# Minibinder variants against a Bacillota protein

The target was the mannosyl-glycoprotein endo-beta-N-acetylglucosamidase-like domain-containing protein from Bacillota.

Target sequence: MEVNQYFYSLAKISAQKAAENGVHVDPKFIYTQWYIETGGFTSQLQATHHNLGGVTASDGSWRHFTDFIDFANYFGNYLTYYREDGMTNATSLYSYINALYNGGYFTADFNSYYGSVLQVFNTINF

Starting binder sequence: MRREVTEDLLRAIESWADEGDARAVRFFARELRGYLERYGLLTDEDRARLERLRARAEERARQ

The two are predicted to dock like this:
């Protein structure tokens, strides 16, 4: 599967922002997560909200962002909220997804979510 | 936003322009231009380059 260079560059923005705050994550993990959350970047919520990560407001709806670049910067800072959940040392896909699970990013079954992300990750030609 | 990142985004838009994907170029060039304007980062060169990419994409799409 060919990587979408624009969205992958956005994932690099998120990774760089996180790194500025001491959280070191591979942009490949971020990109793959966004791919899953948007159904391969085809979600209507992506288009109307500029939200690649399914980040929710207090009422459970997706948050709105002005553009995808603003989203990418927000998401990088957002990942630092998971510092206490294992995100700081999340150097593998498993540890990245595990930190998100520990911090409540998703409530779906861990093995189901991780399995889906891993399958997609293994098919992307970065 | 660092210049290297802006160049990465511009190169991605240029790839779409070369493919004649006028819809993608129109959408993402507007996104990038809007971001750069809001944060005082838009150079005259960037603005001109984005317009050339839009025009290229539209010309290619007619072929």
């Amino acid at each position: 599967m060919e990587v979408n260079q624009y969205f992958y560059s956005l994932a690099k923005i998120s990774a760089q922002k996180a790194a500025e705050n001491g959280v070191h994550v591979d942009p490949k993990f971020i990109y793959t997560q966004w791919y899953i959350e948007t159904g391969g970047f085809t979600s209507q919520l992506q288009a109307t909200h500029h939200n690649l990560g399914g980040v929710t407001a207090s009422d459970g709806s997706w948050r709105h962002f002005t553009d995808f670049i603003d989203f990418a910067n927000y998401f990088g800072n957002y990942l630092t909220y998971y510092r206490e959940d294992g995100m700081t040392n999340a150097t593998s896909l498993y540890s990245y997804i595990n930190a998100l699970y520990n911090g409540g990013y998703f409530t779906a079954d861990f093995n189901s979510y991780y399995g889906s992300v891993l399958q997609v990750f293994n098919t992307i030609n970065f | 936003m660092r210049r290297e990142v802006t160049e990465d985004l511009l190169r991605a838009i240029e790839s779409w322009a070369d493919e004649g994907d006028a819809r993608a170029v129109r959408f993402f060039a507007r996104e990038l231009r809007g971001y750069l304007e809001r944060y005082g980062l838009l150079t005259d060169e960037d603005r001109a380059r984005l317009e050339r990419l839009r025009a290229r994409a539209e010309e290619r799409a007619r072929q």

All structures were modeled, and every effect on binding was estimated from them without experimental testing.

## 1. L9V, W16F, E31I and Y35K

As for L9V, W16F, E31I and Y35K, the binder ended up with far worse predicted binding. In the parent, L9 and W16 on helix 1 lay against target Y6, while E31 and Y35 on helix 2 hydrogen-bonded to target H50 and N73, respectively. The variant could not be placed reliably, and no single mutation could be blamed. The starting design remained the parent.

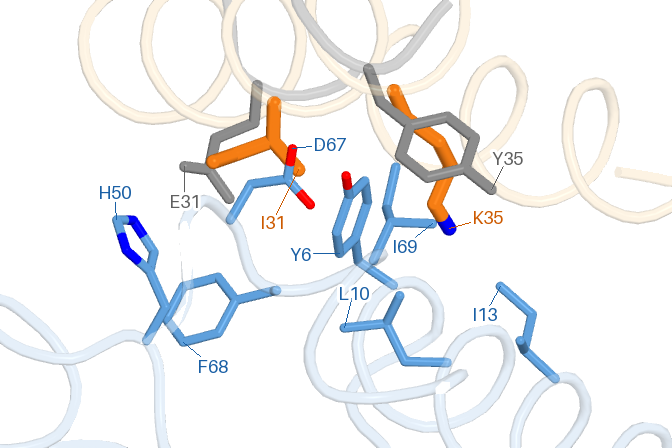
Y35K and E31I laid onto the parent's pose, with old side chains gray, new ones orange and target residues, including Y6, H50, D67 and I69, blue. Dashes in these pictures mark polar contacts in a single prediction; only those that persist from model to model count as bonds in the text.

## 2. D8L, F28I and Y35L

When D8L, F28I and Y35L were applied, predicted binding went down sharply. Binder D8 had only grazed target S9 and K12, but F28 had nestled against target Y6, F7 and F68, and Y35 against target D67, I69 and D70. No dependable complex emerged, perhaps because aliphatic side chains could not replace the two broad rings. The parent was kept.

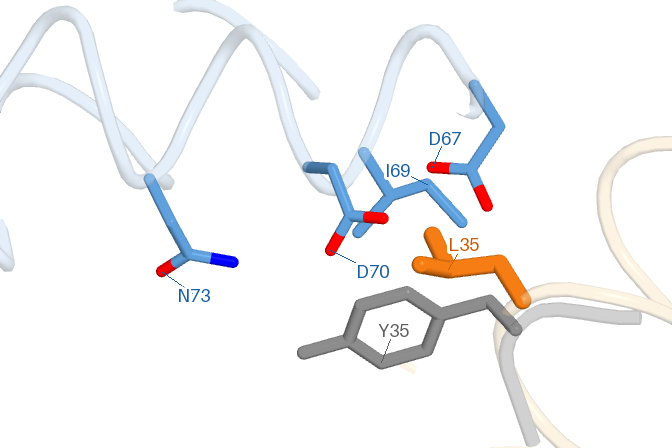
Y35L laid onto the parent's pose, beside target D67, I69, D70 and N73.

## 3. L9I

Predicted binding to the target, given L9I, dropped steeply. Binder L9 had touched both target Y6 and I69, and the variant had no convincing binding mode. Isoleucine matches leucine in size but branches closer to the backbone, so this site appeared to need a particular shape as well as hydrophobicity. Leucine stayed.

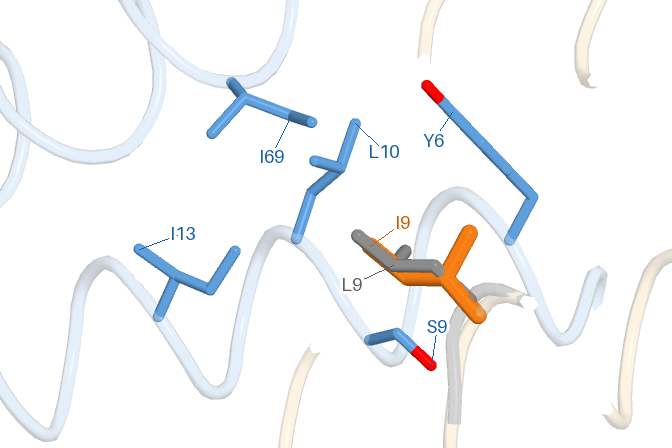
L9I with target Y6, S9, L10, I13 and I69.

## 4. W16Y, E31D and Y39H

The entry for W16Y, E31D and Y39H came out favorable for predicted binding. Binder Y16 traded tryptophan's packing against target Y6 for hydrogen bonds to target N4 and the Q5 backbone. The shorter D31 hydrogen-bonded to target Y6 instead of H50 and kept the bond to the F68 backbone, although it sat near the like charge of target D67. Binder H39 lost tyrosine's hydrogen bond to target D70.

Elsewhere, binder D8 gained a hydrogen bond to target S9 and a salt bridge with K12, while binder F28 lost contact with target F68. The new polar contacts may have outweighed the losses, though no mutation was isolated. This variant became the parent.

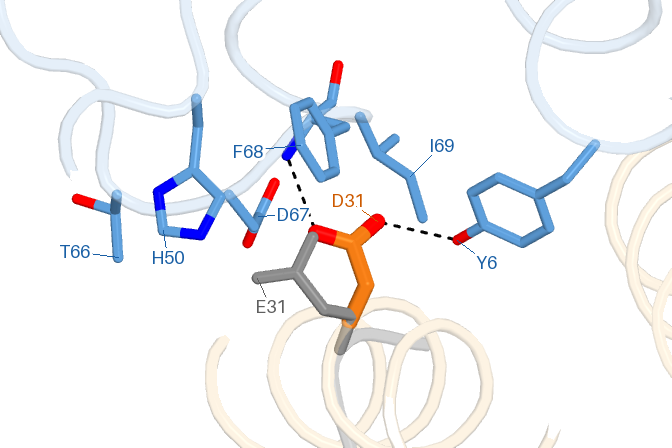
E31D among target Y6, H50, D67 and F68.

## 5. E19A

As for E19A, the binder was predicted to bind about as well as before. Neither side chain at this helix 1 position made lasting contact with the target, which probably explained why the charge was dispensable. The mutation was not carried forward.

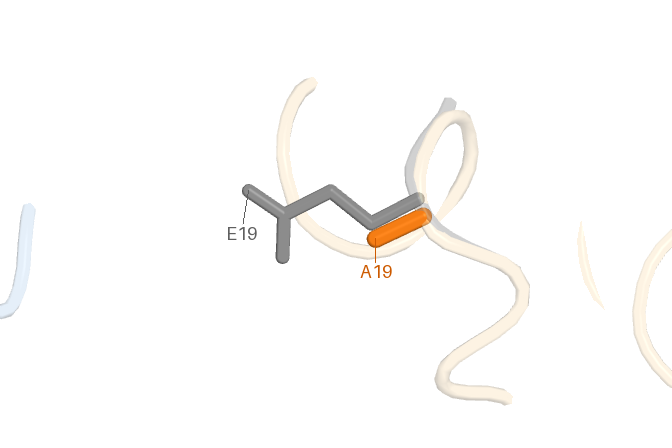
E19A, with no target residue near enough to draw.

## 6. L32Y

With L32Y applied, computed binding went far down. Both leucine and tyrosine at this helix 2 position only brushed target Y6 and I69, and binder L9 even gained contacts with target S9, L10 and I13. The contacts did not explain the loss, although the larger ring may have fitted poorly between the binder's helices. The parent stood.

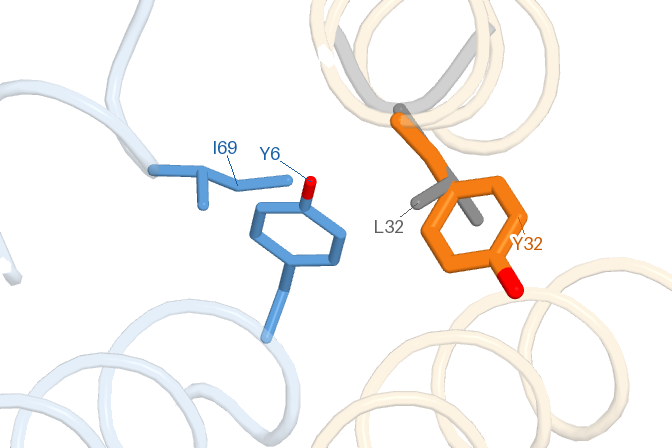
L32Y beside target Y6 and I69.

## 7. L9Y

Modeled binding, given L9Y, dropped heavily. Leucine's packing against target Y6 and I69 gave way to an uncertain placement of the whole binder. A bulky ring with a polar tip presumably did not suit a site that had not tolerated even isoleucine. L9 was retained.

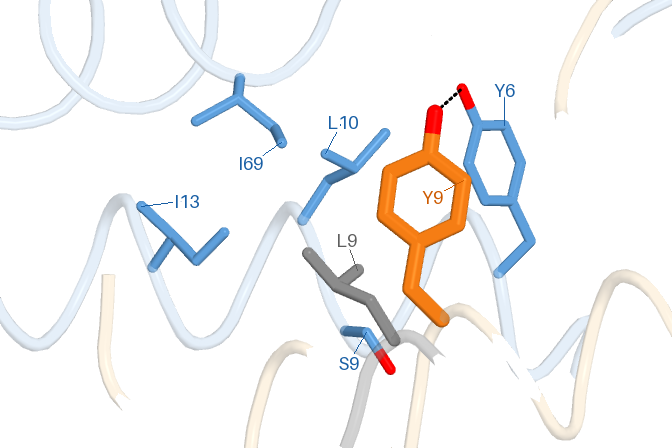
L9Y with target Y6, L10, I13 and I69.

## 8. L9F, Y35F and R38Q

The entry for L9F, Y35F and R38Q was strongly unfavorable for predicted binding. The mutations put a ring where binder L9 had met target Y6 and I69, removed the hydroxyl of binder Y35, and took away the charge that paired R38 with target D67. No reliable complex was found. Earlier results made L9F a plausible cause, without isolating it, and all three were discarded.

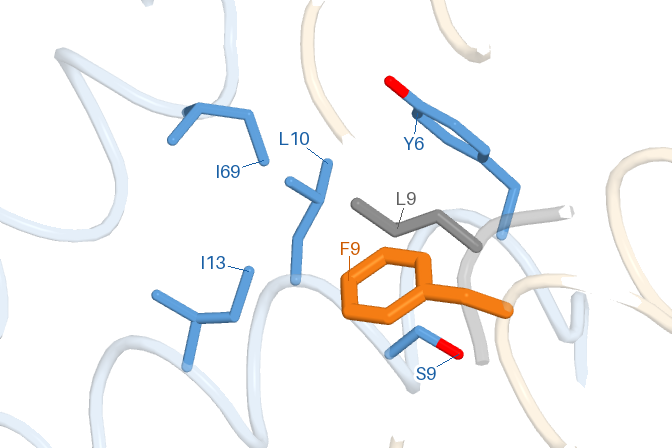
L9F with target Y6, L10, I13 and I69.

## 9. R38Q

As for R38Q alone, the binder ended up binding worse in the prediction. On helix 2, R38 had rested against target T66 and formed a salt bridge with D67, whereas glutamine only skimmed target T66, D67 and D70. This acidic patch seemed to prefer a long, positive side chain. Arginine stayed.

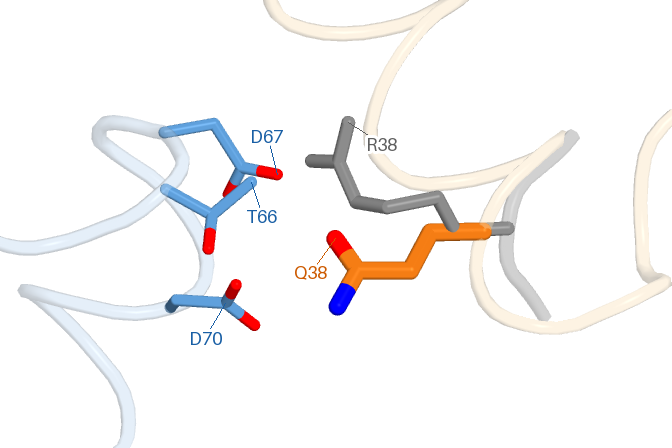
R38Q facing target T66, D67 and D70.

## 10. F27L

Once F27L was applied, predicted binding went up. Binder F27 on helix 2 had packed against target F68, which the smaller leucine hardly reached. Reduced contact did not itself explain the gain, but it suggested that this aromatic pairing was unnecessary. The variant became the parent.

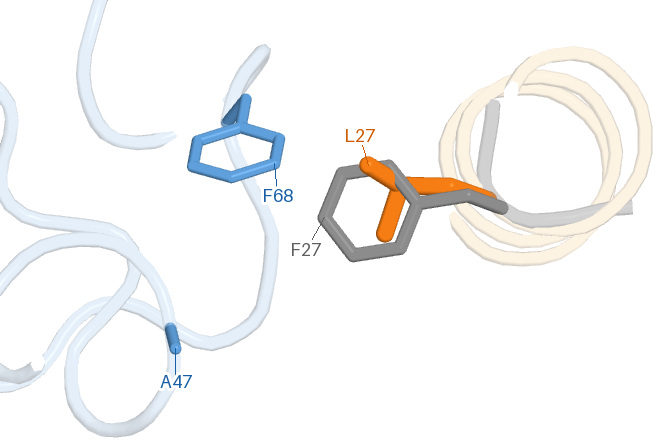
F27L near target A47 and F68.

## 11. R2S, V5S, A22V and V25A

Computed binding, given R2S, V5S, A22V and V25A, stayed level. Binder S2 lost arginine's faint contact with target Q16, S5 still met target I13 as valine had, and positions 22 and 25 remained off the interface. Binder L9 added contacts with target S9 and L10, with no evident net benefit. The parent was unchanged.

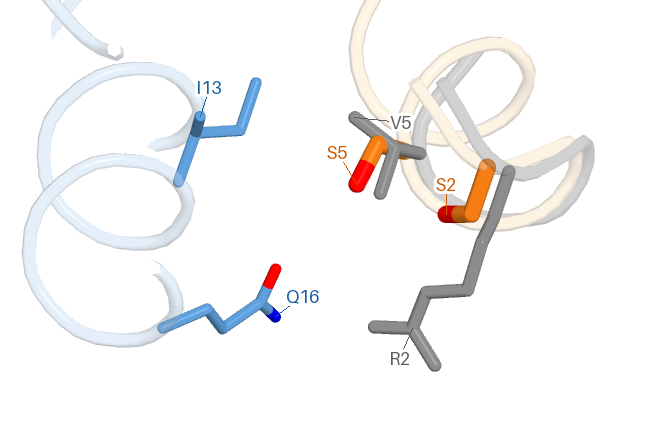
V5S and R2S beside target I13 and Q16.

## 12. D8K, I13R, L27I and G34A

For the entry D8K, I13R, L27I and G34A, the predicted effect on binding was very unfavorable. Binder D8 had bonded to target S9 and K12, and binder I13 had lain against target Y6. Binder L27 and G34 had only grazed target F68 and D67, respectively. The variant could not be positioned with confidence. Repulsion from target K12 and a charge replacing hydrophobic packing were both possible causes. None of the mutations was kept.

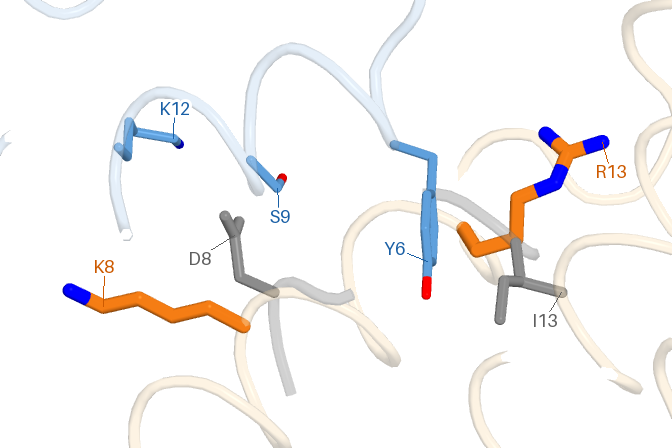
D8K and I13R laid onto the parent's pose, with target Y6, S9 and K12.

## 13. A22V

As for A22V alone, predicted binding ended up about where it had been. Neither alanine nor valine at this helix 2 position engaged the target consistently, so the extra bulk apparently added nothing. The parent kept alanine.

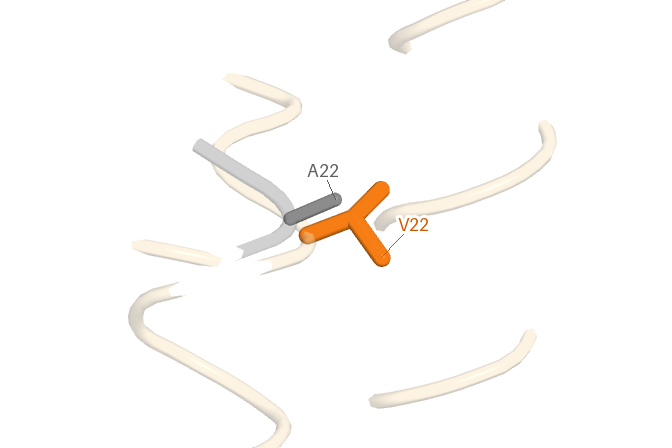
A22V, with no target residue within drawing range.

## 14. D8S, I13T and D31A

When D8S, I13T and D31A were applied, expected binding fell a long way. They removed the charge paired with target K12, shrank a hydrophobic contact with target Y6, and deleted the carboxylate that had bonded to target Y6 and the F68 backbone. No trustworthy pose remained, and any of these losses could have contributed. The variant was set aside.

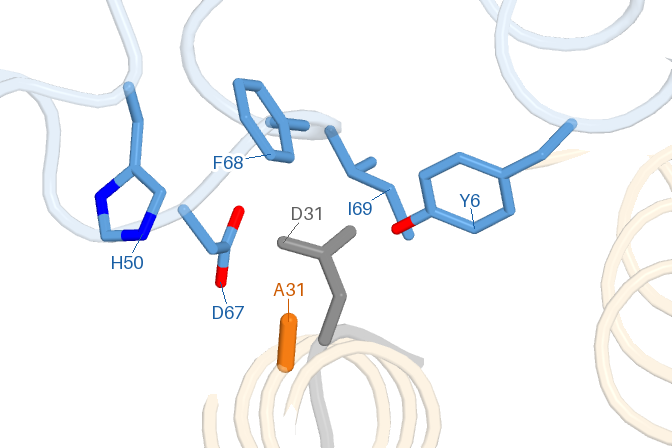
D31A among target Y6, H50, D67, F68 and I69.

## 15. Y16L, E19D, D31Q and R38Q

Predicted binding, given Y16L, E19D, D31Q and R38Q, dropped markedly. Binder L16 lost the hydrogen bond to target N4, D19 stayed off the interface, and Q38 lost the salt bridges with target D67 and D70. Binder Q31 bonded to target H50 instead of Y6 and held the F68 backbone, much as the original glutamate had.

Binder F28 regained target F68, and binder Y35 gained a hydrogen bond to target N73 while losing contact with D67. R38Q had been harmful alone and probably explained part of the decline. The parent stood.

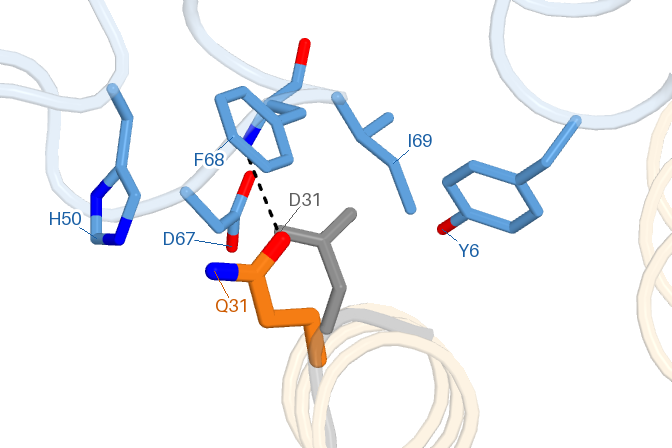
D31Q among target Y6, H50, D67, F68 and I69.

## 16. V5S, D44P, L53Y and R54E

The entry for V5S, D44P, L53Y and R54E was favorable for modeled binding. Binder S5 preserved the contact with target I13, and the three helix 3 positions had no stable target contact before or after. Binder R2 gained packing against target Q16 and a salt bridge with E20, binder L9 reached target S9, and binder D8 lost its hydrogen bond to that serine. The new salt bridge may have helped, but no single mutation could be credited, and V5S had also appeared in a neutral combination. All four were carried forward.

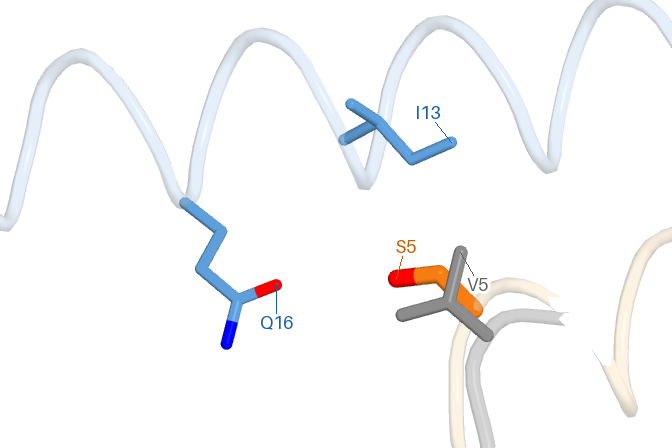
V5S beside target I13 and Q16.

## 17. A12L

As for A12L, the binder ended up with much weaker predicted binding. On helix 1, A12 had sat against target Q5 and Y6, but leucine retained only Q5. Binder D8, L9 and I13 lost their contacts with target K12, S9 and Y6, respectively, although binder H39 gained a hydrogen bond to target D70. The larger side chain may have wedged helix 1 away from the target. The parent was kept.

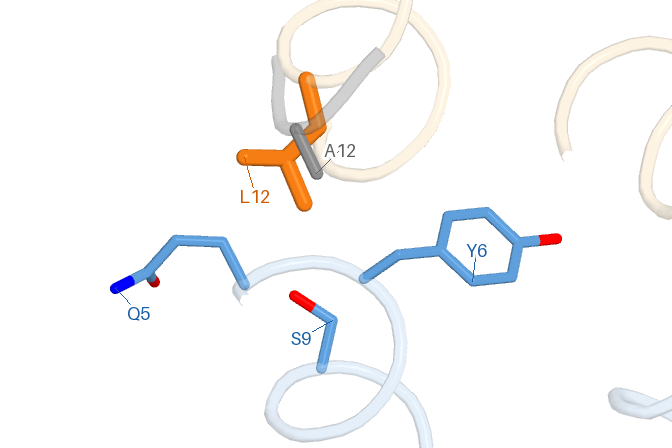
A12L beside target Q5, Y6 and S9.

## Final design and target preferences

Variant 16 was the best overall, with a confidently modeled interface and far better predicted binding than the start. It carried V5S, W16Y, F27L, E31D, Y39H, D44P, L53Y and R54E.

Final binder sequence: MRRESTEDLLRAIESYADEGDARAVRLFARDLRGYLERHGLLTPEDRARLERYEARAEERARQ

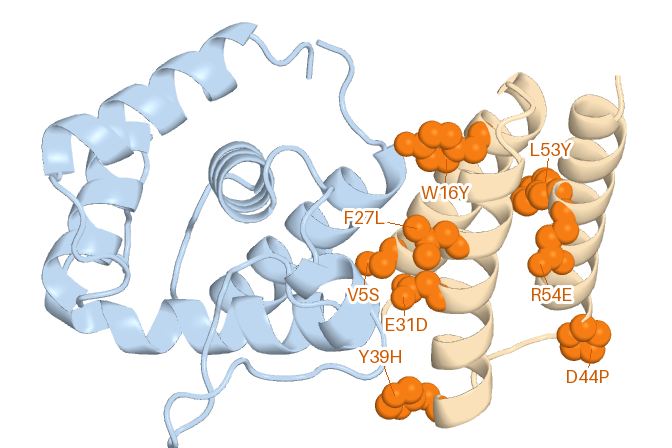
The final complex, with the target pale blue, the binder pale orange and side chains that differ from the start shown as orange spheres.

The predictions favored closely fitted hydrophobic side chains around target Y6 and I69. Single mutations supported leucine at binder positions 9 and 32 and a small alanine at 12. Binder I13 and the rings of F28 and Y35 completed this surface, though they were changed only in combinations. At position 27, leucine was preferred to phenylalanine.

Around that center, the favored designs offered complementary charges: binder R38 for target D67 and D70, binder D8 for target K12, and binder R2 for target E20. They also had a short hydrogen-bond acceptor, D31, for target Y6 and the F68 backbone, and a hydrogen-bonding Y16 for target N4. Of these polar positions, only 38 was tested alone.

Changes off the interface at binder positions 19 and 22 made little difference. The predictions favored avoiding beta branching or aromatic rings at 9, added bulk at 12 or 32, and loss of the positive charge at 38.